# Nanobody recognition of a DUF2442 domain

The target is a DUF2442 domain-containing protein from Cytophagales.

Target sequence: MPNINRVEFTATAIYLHLSDGTFRSCLFTQACAAFLYHATPQQRANWTLEKRDSVISWPDLGVALTVDGWEIKQHVLTEAAVG

Starting nanobody, numbered sequentially: QVQLVESGGGLVQAGDSLRLSCAASGRISDDYILAWFRQAPGKEREFVAAIVWVDDITYYADSVRGRFTISKDNAKNTVNLRMNSLKSEDTAIYYCAAIRMGFSVSSARPENYKYWGQGTQVTVSS

Co-folded model of the target and the binder:
Amino acid sequence: MPNINRVEFTATAIYLHLSDGTFRSCLFTQACAAFLYHATPQQRANWTLEKRDSVISWPDLGVALTVDGWEIKQHVLTEAAVG
Amino acid sequence: QVQLVESGGGLVQAGDSLRLSCAASGRISDDYILAWFRQAPGKEREFVAAIVWVDDITYYADSVRGRFTISKDNAKNTVNLRMNSLKSEDTAIYYCAAIRMGFSVSSARPENYKYWGQGTQVTVSS
């Protein structure tokens, strides 16, 4: 199962580089990265990796992405998850 | 709809260089990934290189890294593959392909690519 080994931002998109040498990408104007569209560069960069690099979260934005095999799923973070 | 046409293939000797070009129809939108794949006789189509149209972000298969360079030309609406230090193992039909990016789209998986050219033959004699 690939995990996230590097995260890259450009002016237009986010790139999740996976341990198998591939990447997944999404423009900030696309639905898959819309939670980043109005975020500042500092907010975009304020992420953490969890669960052996299979989860990336933005606590300030309340969103996490989970790598589940060949899918990436978006989750809304709740206060219980912070607790 | 994107239509892709490859050119520049041919017969060369090991150690030679060759440049492939892929002409795309119409305007390529910012969410496109353009890639080269190749298929040798009796083998499955394998990833060679990709470029993200909007950002010039490039990716290469390990077997070609350092020898091949993918690039784009916005004015000509083309994607190019410069192949240096060619080996007999590089003999294949080379295909240009395109797909819109998204988190469910892997840059290196041919089954993710929706648009394909007809291919151009590259033959490297030893």

All structures and binding outcomes here come from computed models of the complex, not from measurement.

## CDR3 and CDR2 against the target's strands

Swapping in Met101→Phe/Phe103→Gln/Ser106→Phe is predicted to leave the nanobody a far weaker binder. In the starting design, the first incumbent, Met101 lies against target Ser25, Cys26 and Leu27, while Ser106 only grazes the surface. Binder Phe103 nestles among largely hydrophobic target residues, including Ile14, Leu16, Cys26, Cys32, Leu65 and Ile72. The variant has no reliable pose. Polar glutamine seems ill suited to that pocket, but this step cannot apportion blame.

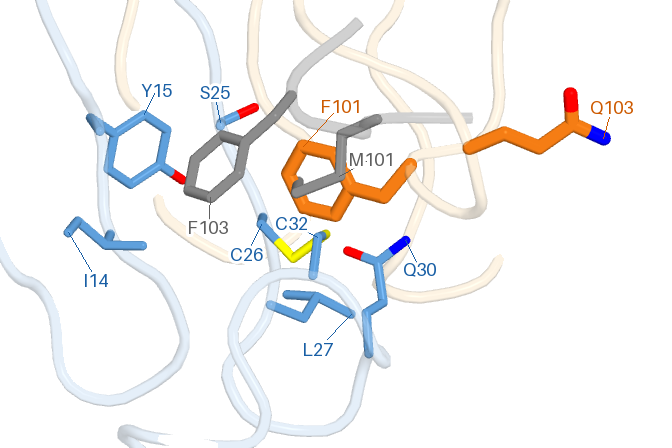
Phe103→Gln and Met101→Phe overlaid on the incumbent's pose near target Ile14, Cys26 and Leu27, with old side chains gray, new ones orange and target residues blue. Throughout, dashed lines are the polar contacts of just the one model drawn; some don't hold up in repeat predictions, and the text doesn't count them.

Asp55→Ala pushes predicted binding sharply downward. This CDR2 aspartate hydrogen-bonds to target Thr10, Thr12 and Tyr15. A methyl group cannot accept bonds from their hydroxyls, which probably explains why the model no longer docks convincingly.

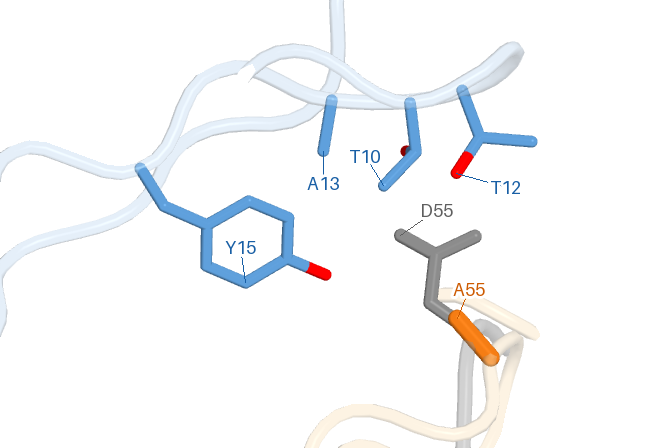
Asp55→Ala overlaid on the incumbent's pose beside target Thr10, Thr12 and Tyr15.

Introduced into CDR3, Ala108→Gly is a predicted improvement for binding. Either residue merely brushes target Thr22, but neighboring binder Ser107 gains a hydrogen bond to the backbone of target Phe23. Glycine's conformational freedom may let the loop settle against this strand. The variant becomes the incumbent.

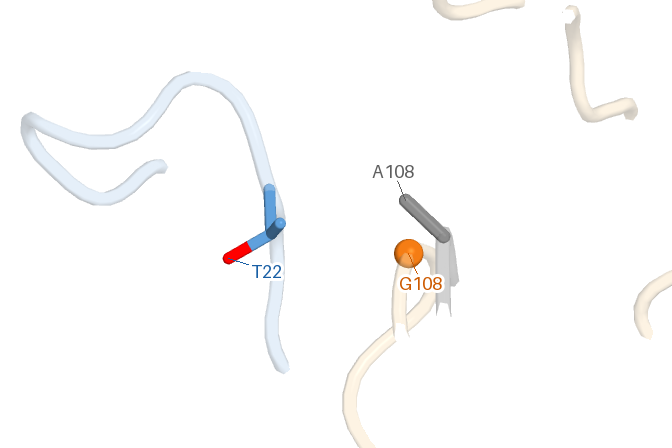
Ala108→Gly beside target Thr22.

In this binder, Asp31→Leu/Phe103→Tyr/Val105→Gly greatly reduces expected binding, and no dependable pose emerges. Asp31, in CDR1, rests on target Leu27 in the incumbent, while Val105 skims target Phe23 and Arg24. Tyrosine's hydroxyl could be costly in the hydrophobic pocket, though the other substitutions may contribute.

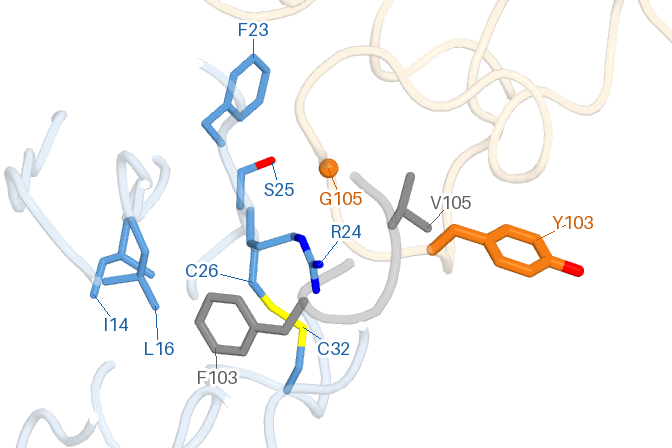
Phe103→Tyr and Val105→Gly overlaid on the incumbent's pose near target Ile14, Leu16, Phe23 and Arg24.

## The CDR3 tip and its surroundings

Engineered into the incumbent, Ser104→Ile greatly loosens modelled binding. The serine makes only glancing contact with target Arg24, yet the variant cannot be placed with confidence. That contact explains little, although a bulky, branched residue might distort the loop next to binder Phe103.

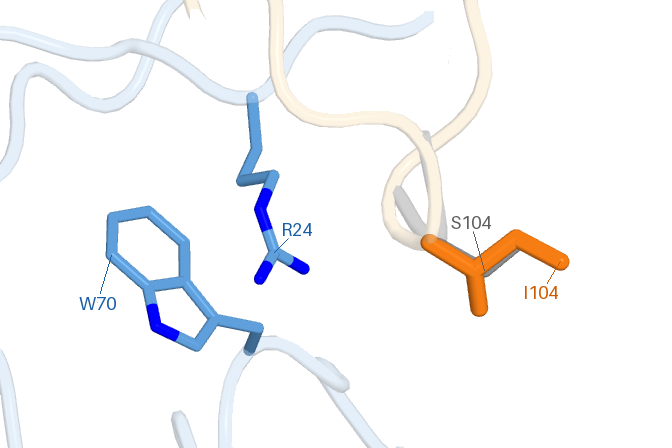
Ser104→Ile near target Arg24 and Trp70.

Swapping in Phe103→Val is expected to make a far weaker binder. With the pocket residue changed alone, the pose becomes uncertain. Valine is hydrophobic but presumably too short to span the space the ring fills between target Ile14, Leu65 and Ile72.

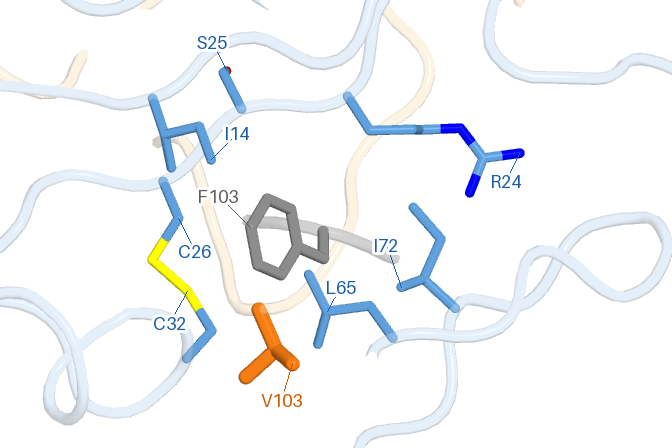
Phe103→Val overlaid on the incumbent's pose among target Ile14, Cys26, Leu65 and Ile72.

Met101→Leu drives computed binding steeply downward, leaving no trustworthy pose. Methionine lies along target Ser25 to Leu27 while its backbone hydrogen-bonds to target Gln30. Leucine is similarly nonpolar, so the site may depend on methionine's slender, unbranched shape.

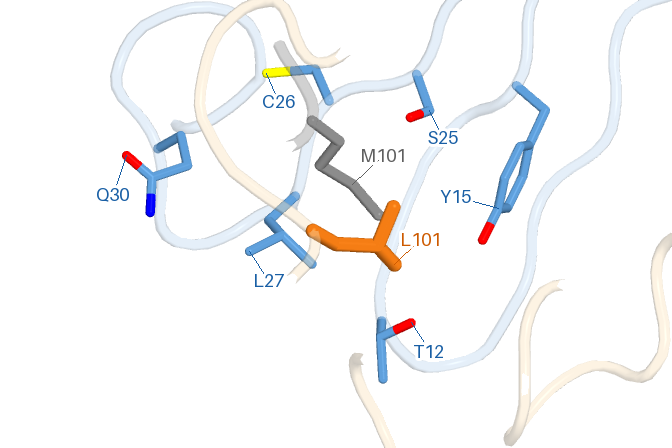
Met101→Leu near target Ser25, Cys26, Leu27 and Gln30.

Introduced at the pocket, Phe103→Met is a major predicted setback for binding, again without a settled pose. Methionine reaches farther than valine but lacks a flat, rigid face. Together, the two substitutions suggest that the pocket selects for shape as well as hydrophobicity.

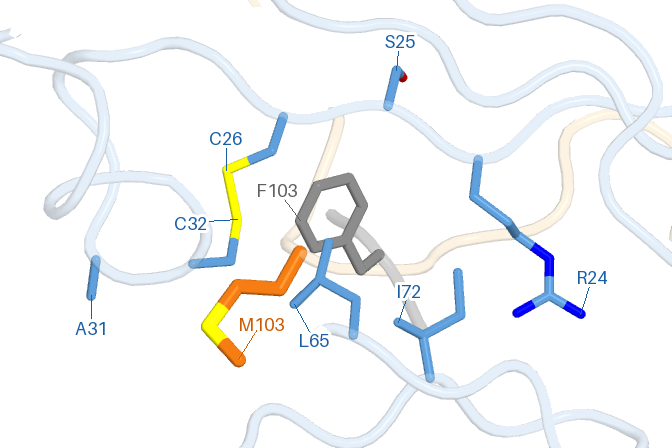
Phe103→Met overlaid on the incumbent's pose among target Cys26, Cys32, Leu65 and Ile72.

In this binder, Ser104→Thr strongly reduces predicted binding. The complex still forms in the model, and threonine grazes target Arg24 just as serine does, so the contacts offer no explanation. Threonine and isoleucine both branch at the β-carbon, which this stretch of loop may tolerate poorly.

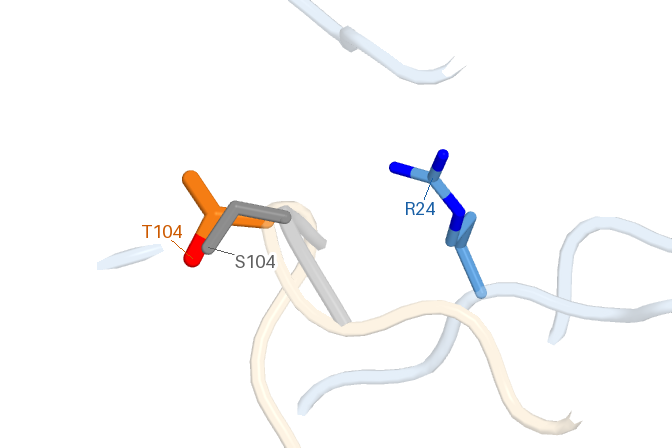
Ser104→Thr beside target Arg24.

Engineered into CDR3, Gly102→Pro is computed to loosen binding severely. The glycine forms a backbone hydrogen bond with the backbone of target Ser25. Proline has no amide hydrogen and restricts the chain, and either property could upset this pairing and account for the lack of a credible pose.

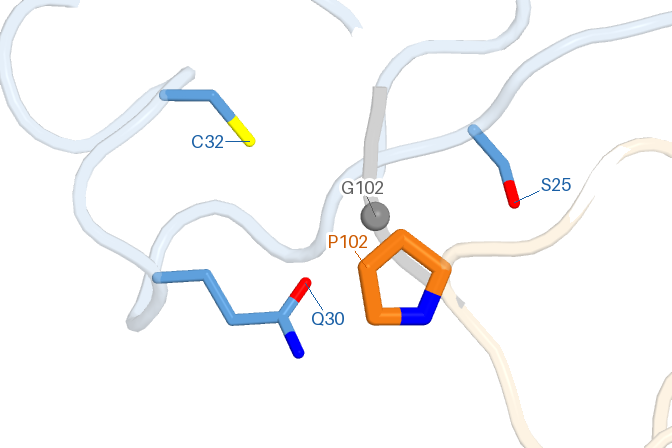
Gly102→Pro near target Ser25, Gln30 and Cys32.

Swapping in Met101→Glu leaves a far weaker binder by prediction, with no clear docking arrangement. Glutamate has roughly methionine's reach, but placing a charge against target Cys26 and Leu27 probably carries a desolvation cost.

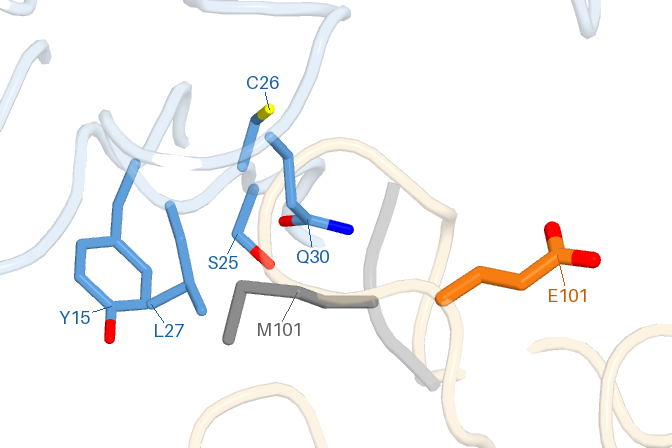
Met101→Glu overlaid on the incumbent's pose near target Ser25, Cys26 and Leu27.

Asp30→Ala/Val54→Trp/Phe103→Arg pushes expected binding far downward, and the pose is unresolved. In the incumbent, Asp30 brushes target Leu27 and Val54 rests on target Thr12. A charged arginine in the hydrophobic pocket is a likely liability, although tryptophan's bulk could also interfere.

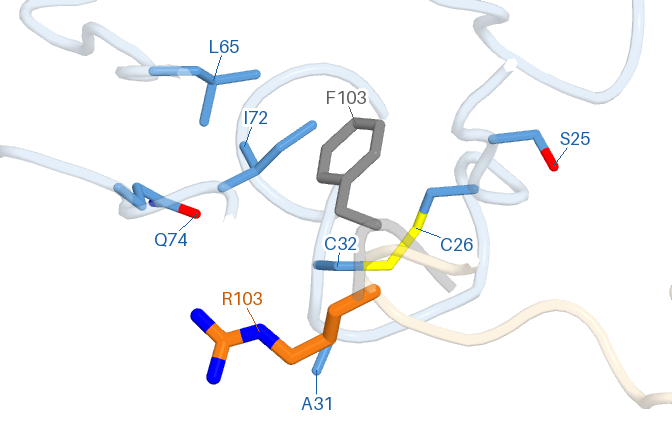
Phe103→Arg overlaid on the incumbent's pose among target Cys26, Cys32, Leu65 and Ile72.

## CDR2 around target Tyr15

Introduced into CDR2, Val52→Thr is an improvement for modelled binding. Threonine keeps valine's shape and its packing against target Tyr15 and Phe23, while adding a hydrogen bond to Tyr15, a plausible source of the gain. Binder Met101 also reaches Tyr15, although binder Phe103 loses its backbone bond with target Ser25. This variant takes over as incumbent.

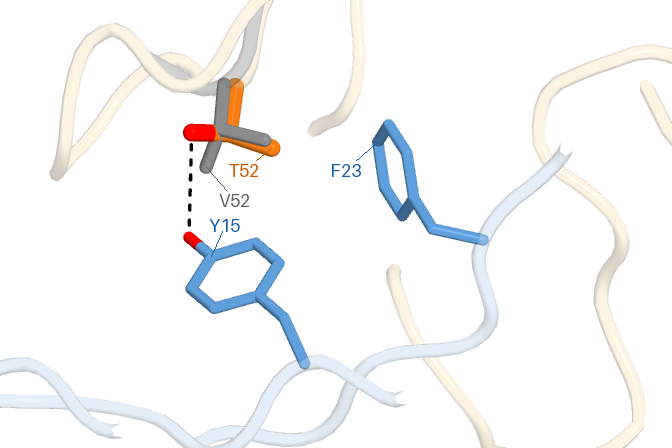
Val52→Thr beside target Tyr15 and Phe23.

In this binder, Leu34→Met/Ile57→Met/Ile99→Ala boosts predicted binding. Met57 retains isoleucine's contact with target Tyr15 and extends to target Glu8. Positions 34 and 99 have no persistent target contact before or after, so any effect of theirs is presumably indirect.

Elsewhere, binder Val54 meets target Leu27, and binder Ser104 hydrogen-bonds to the backbone of target Ile72. Binder Met101 and Phe103 give up packing on target Tyr15 and Arg24, respectively. No one substitution can be credited, and all three are carried forward.

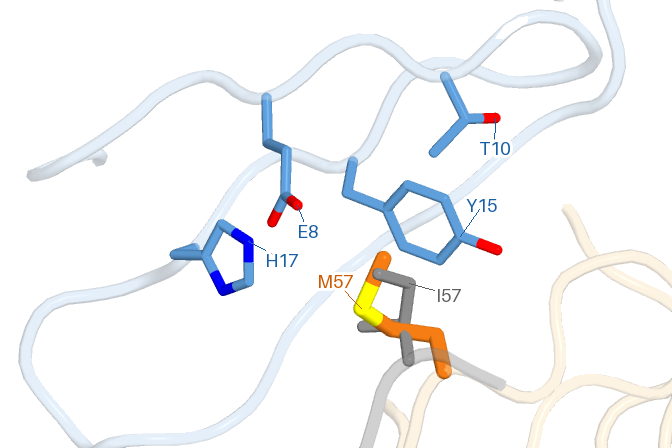
Ile57→Met near target Glu8, Thr10, Tyr15 and His17.

## Contacts at target Trp70 and Phe23

Engineered into the incumbent, Arg109→Asn loosens predicted binding. Arginine lies against target Trp70, an aromatic partner suited to its long chain and flat cationic group, whereas the shorter asparagine makes no lasting contact. Binder Phe103 regains target Arg24, but binder Ser104 loses its bond to target Ile72, and binder Asp31 its contact with target Gln30. Arginine stays.

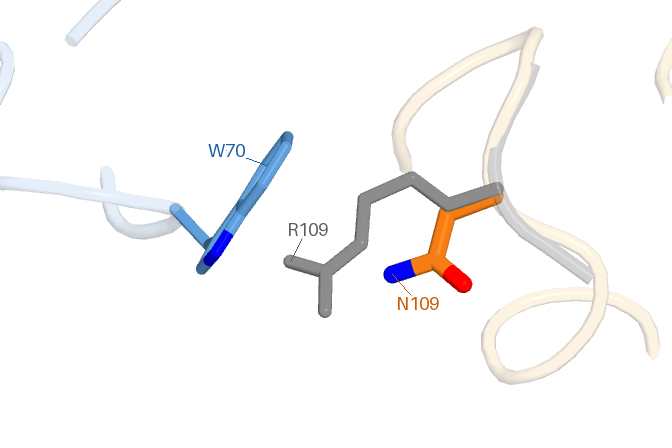
Arg109→Asn beside target Trp70.

Swapping in Tyr59→Leu/Gly102→Tyr/Val105→Tyr is predicted to give a far weaker binder. Leu59 keeps tyrosine's contact with target Phe23 and adds target Gly21 and Thr22. Tyr102 preserves the backbone bond with target Ser25 and touches target Cys32, while position 105 remains peripheral.

Binder Phe103 even recovers its contacts with target Arg24 and Ser25, and binder Met101 returns to target Tyr15. However, the links from binder Asp31, Met101 and Ser104 to target Gln30, Cys26 and Ile72, respectively, disappear. These exchanges do not readily explain so large a decline, but they show that added contacts need not improve a prediction.

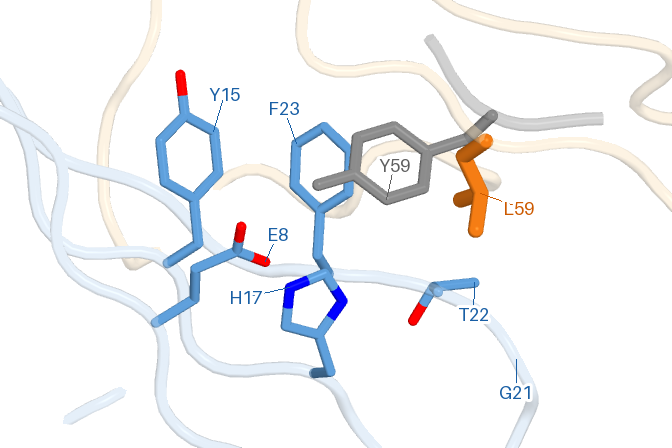
Tyr59→Leu near target Tyr15, Gly21, Thr22 and Phe23.

## What the target wants from a binder

The best design carries Leu34→Met/Val52→Thr/Ile57→Met/Ile99→Ala/Ala108→Gly. It has a confidently modelled interface and is predicted to bind far better than the starting nanobody.

Final sequence: QVQLVESGGGLVQAGDSLRLSCAASGRISDDYIMAWFRQAPGKEREFVAAITWVDDMTYYADSVRGRFTISKDNAKNTVNLRMNSLKSEDTAIYYCAAARMGFSVSSGRPENYKYWGQGTQVTVSS

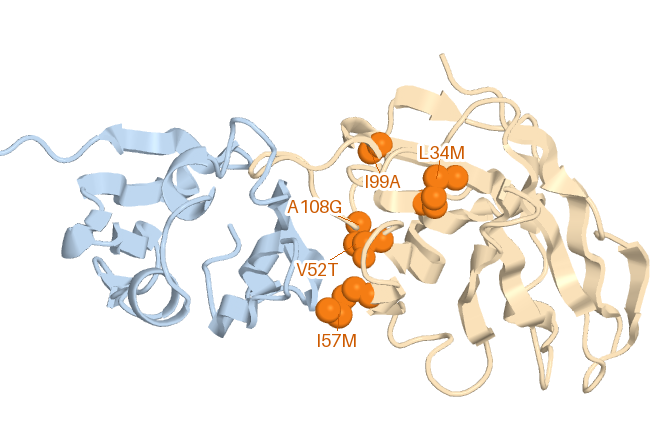
The final complex, with the target pale blue, the binder pale orange and side chains that differ from the start shown as orange spheres.

In the binder's CDR3, the predictions favor Phe103 filling the hydrophobic pocket and unbranched, nonpolar Met101 along target Ser25 to Leu27. They favor small residues around these anchors: Gly102 paired with the target backbone, Ser104 reaching target Ile72, and Gly108 beside Ser107, which bonds to target Phe23. Long, cationic Arg109 is preferred against target Trp70.

In CDR2, they favor polar partners for target Tyr15, with Thr52 adding a hydrogen bond and Asp55 also engaging target Thr10 and Thr12. Met57 extends this patch, though its benefit is established only in combination with Met34 and Ala99.

The models argue against replacing binder Phe103, even with the aliphatic residues tried, and against branching or charge at 101, proline at 102, β-branching at 104, and stripping the carboxylate from 55. They reward modest adjustments around intact anchors.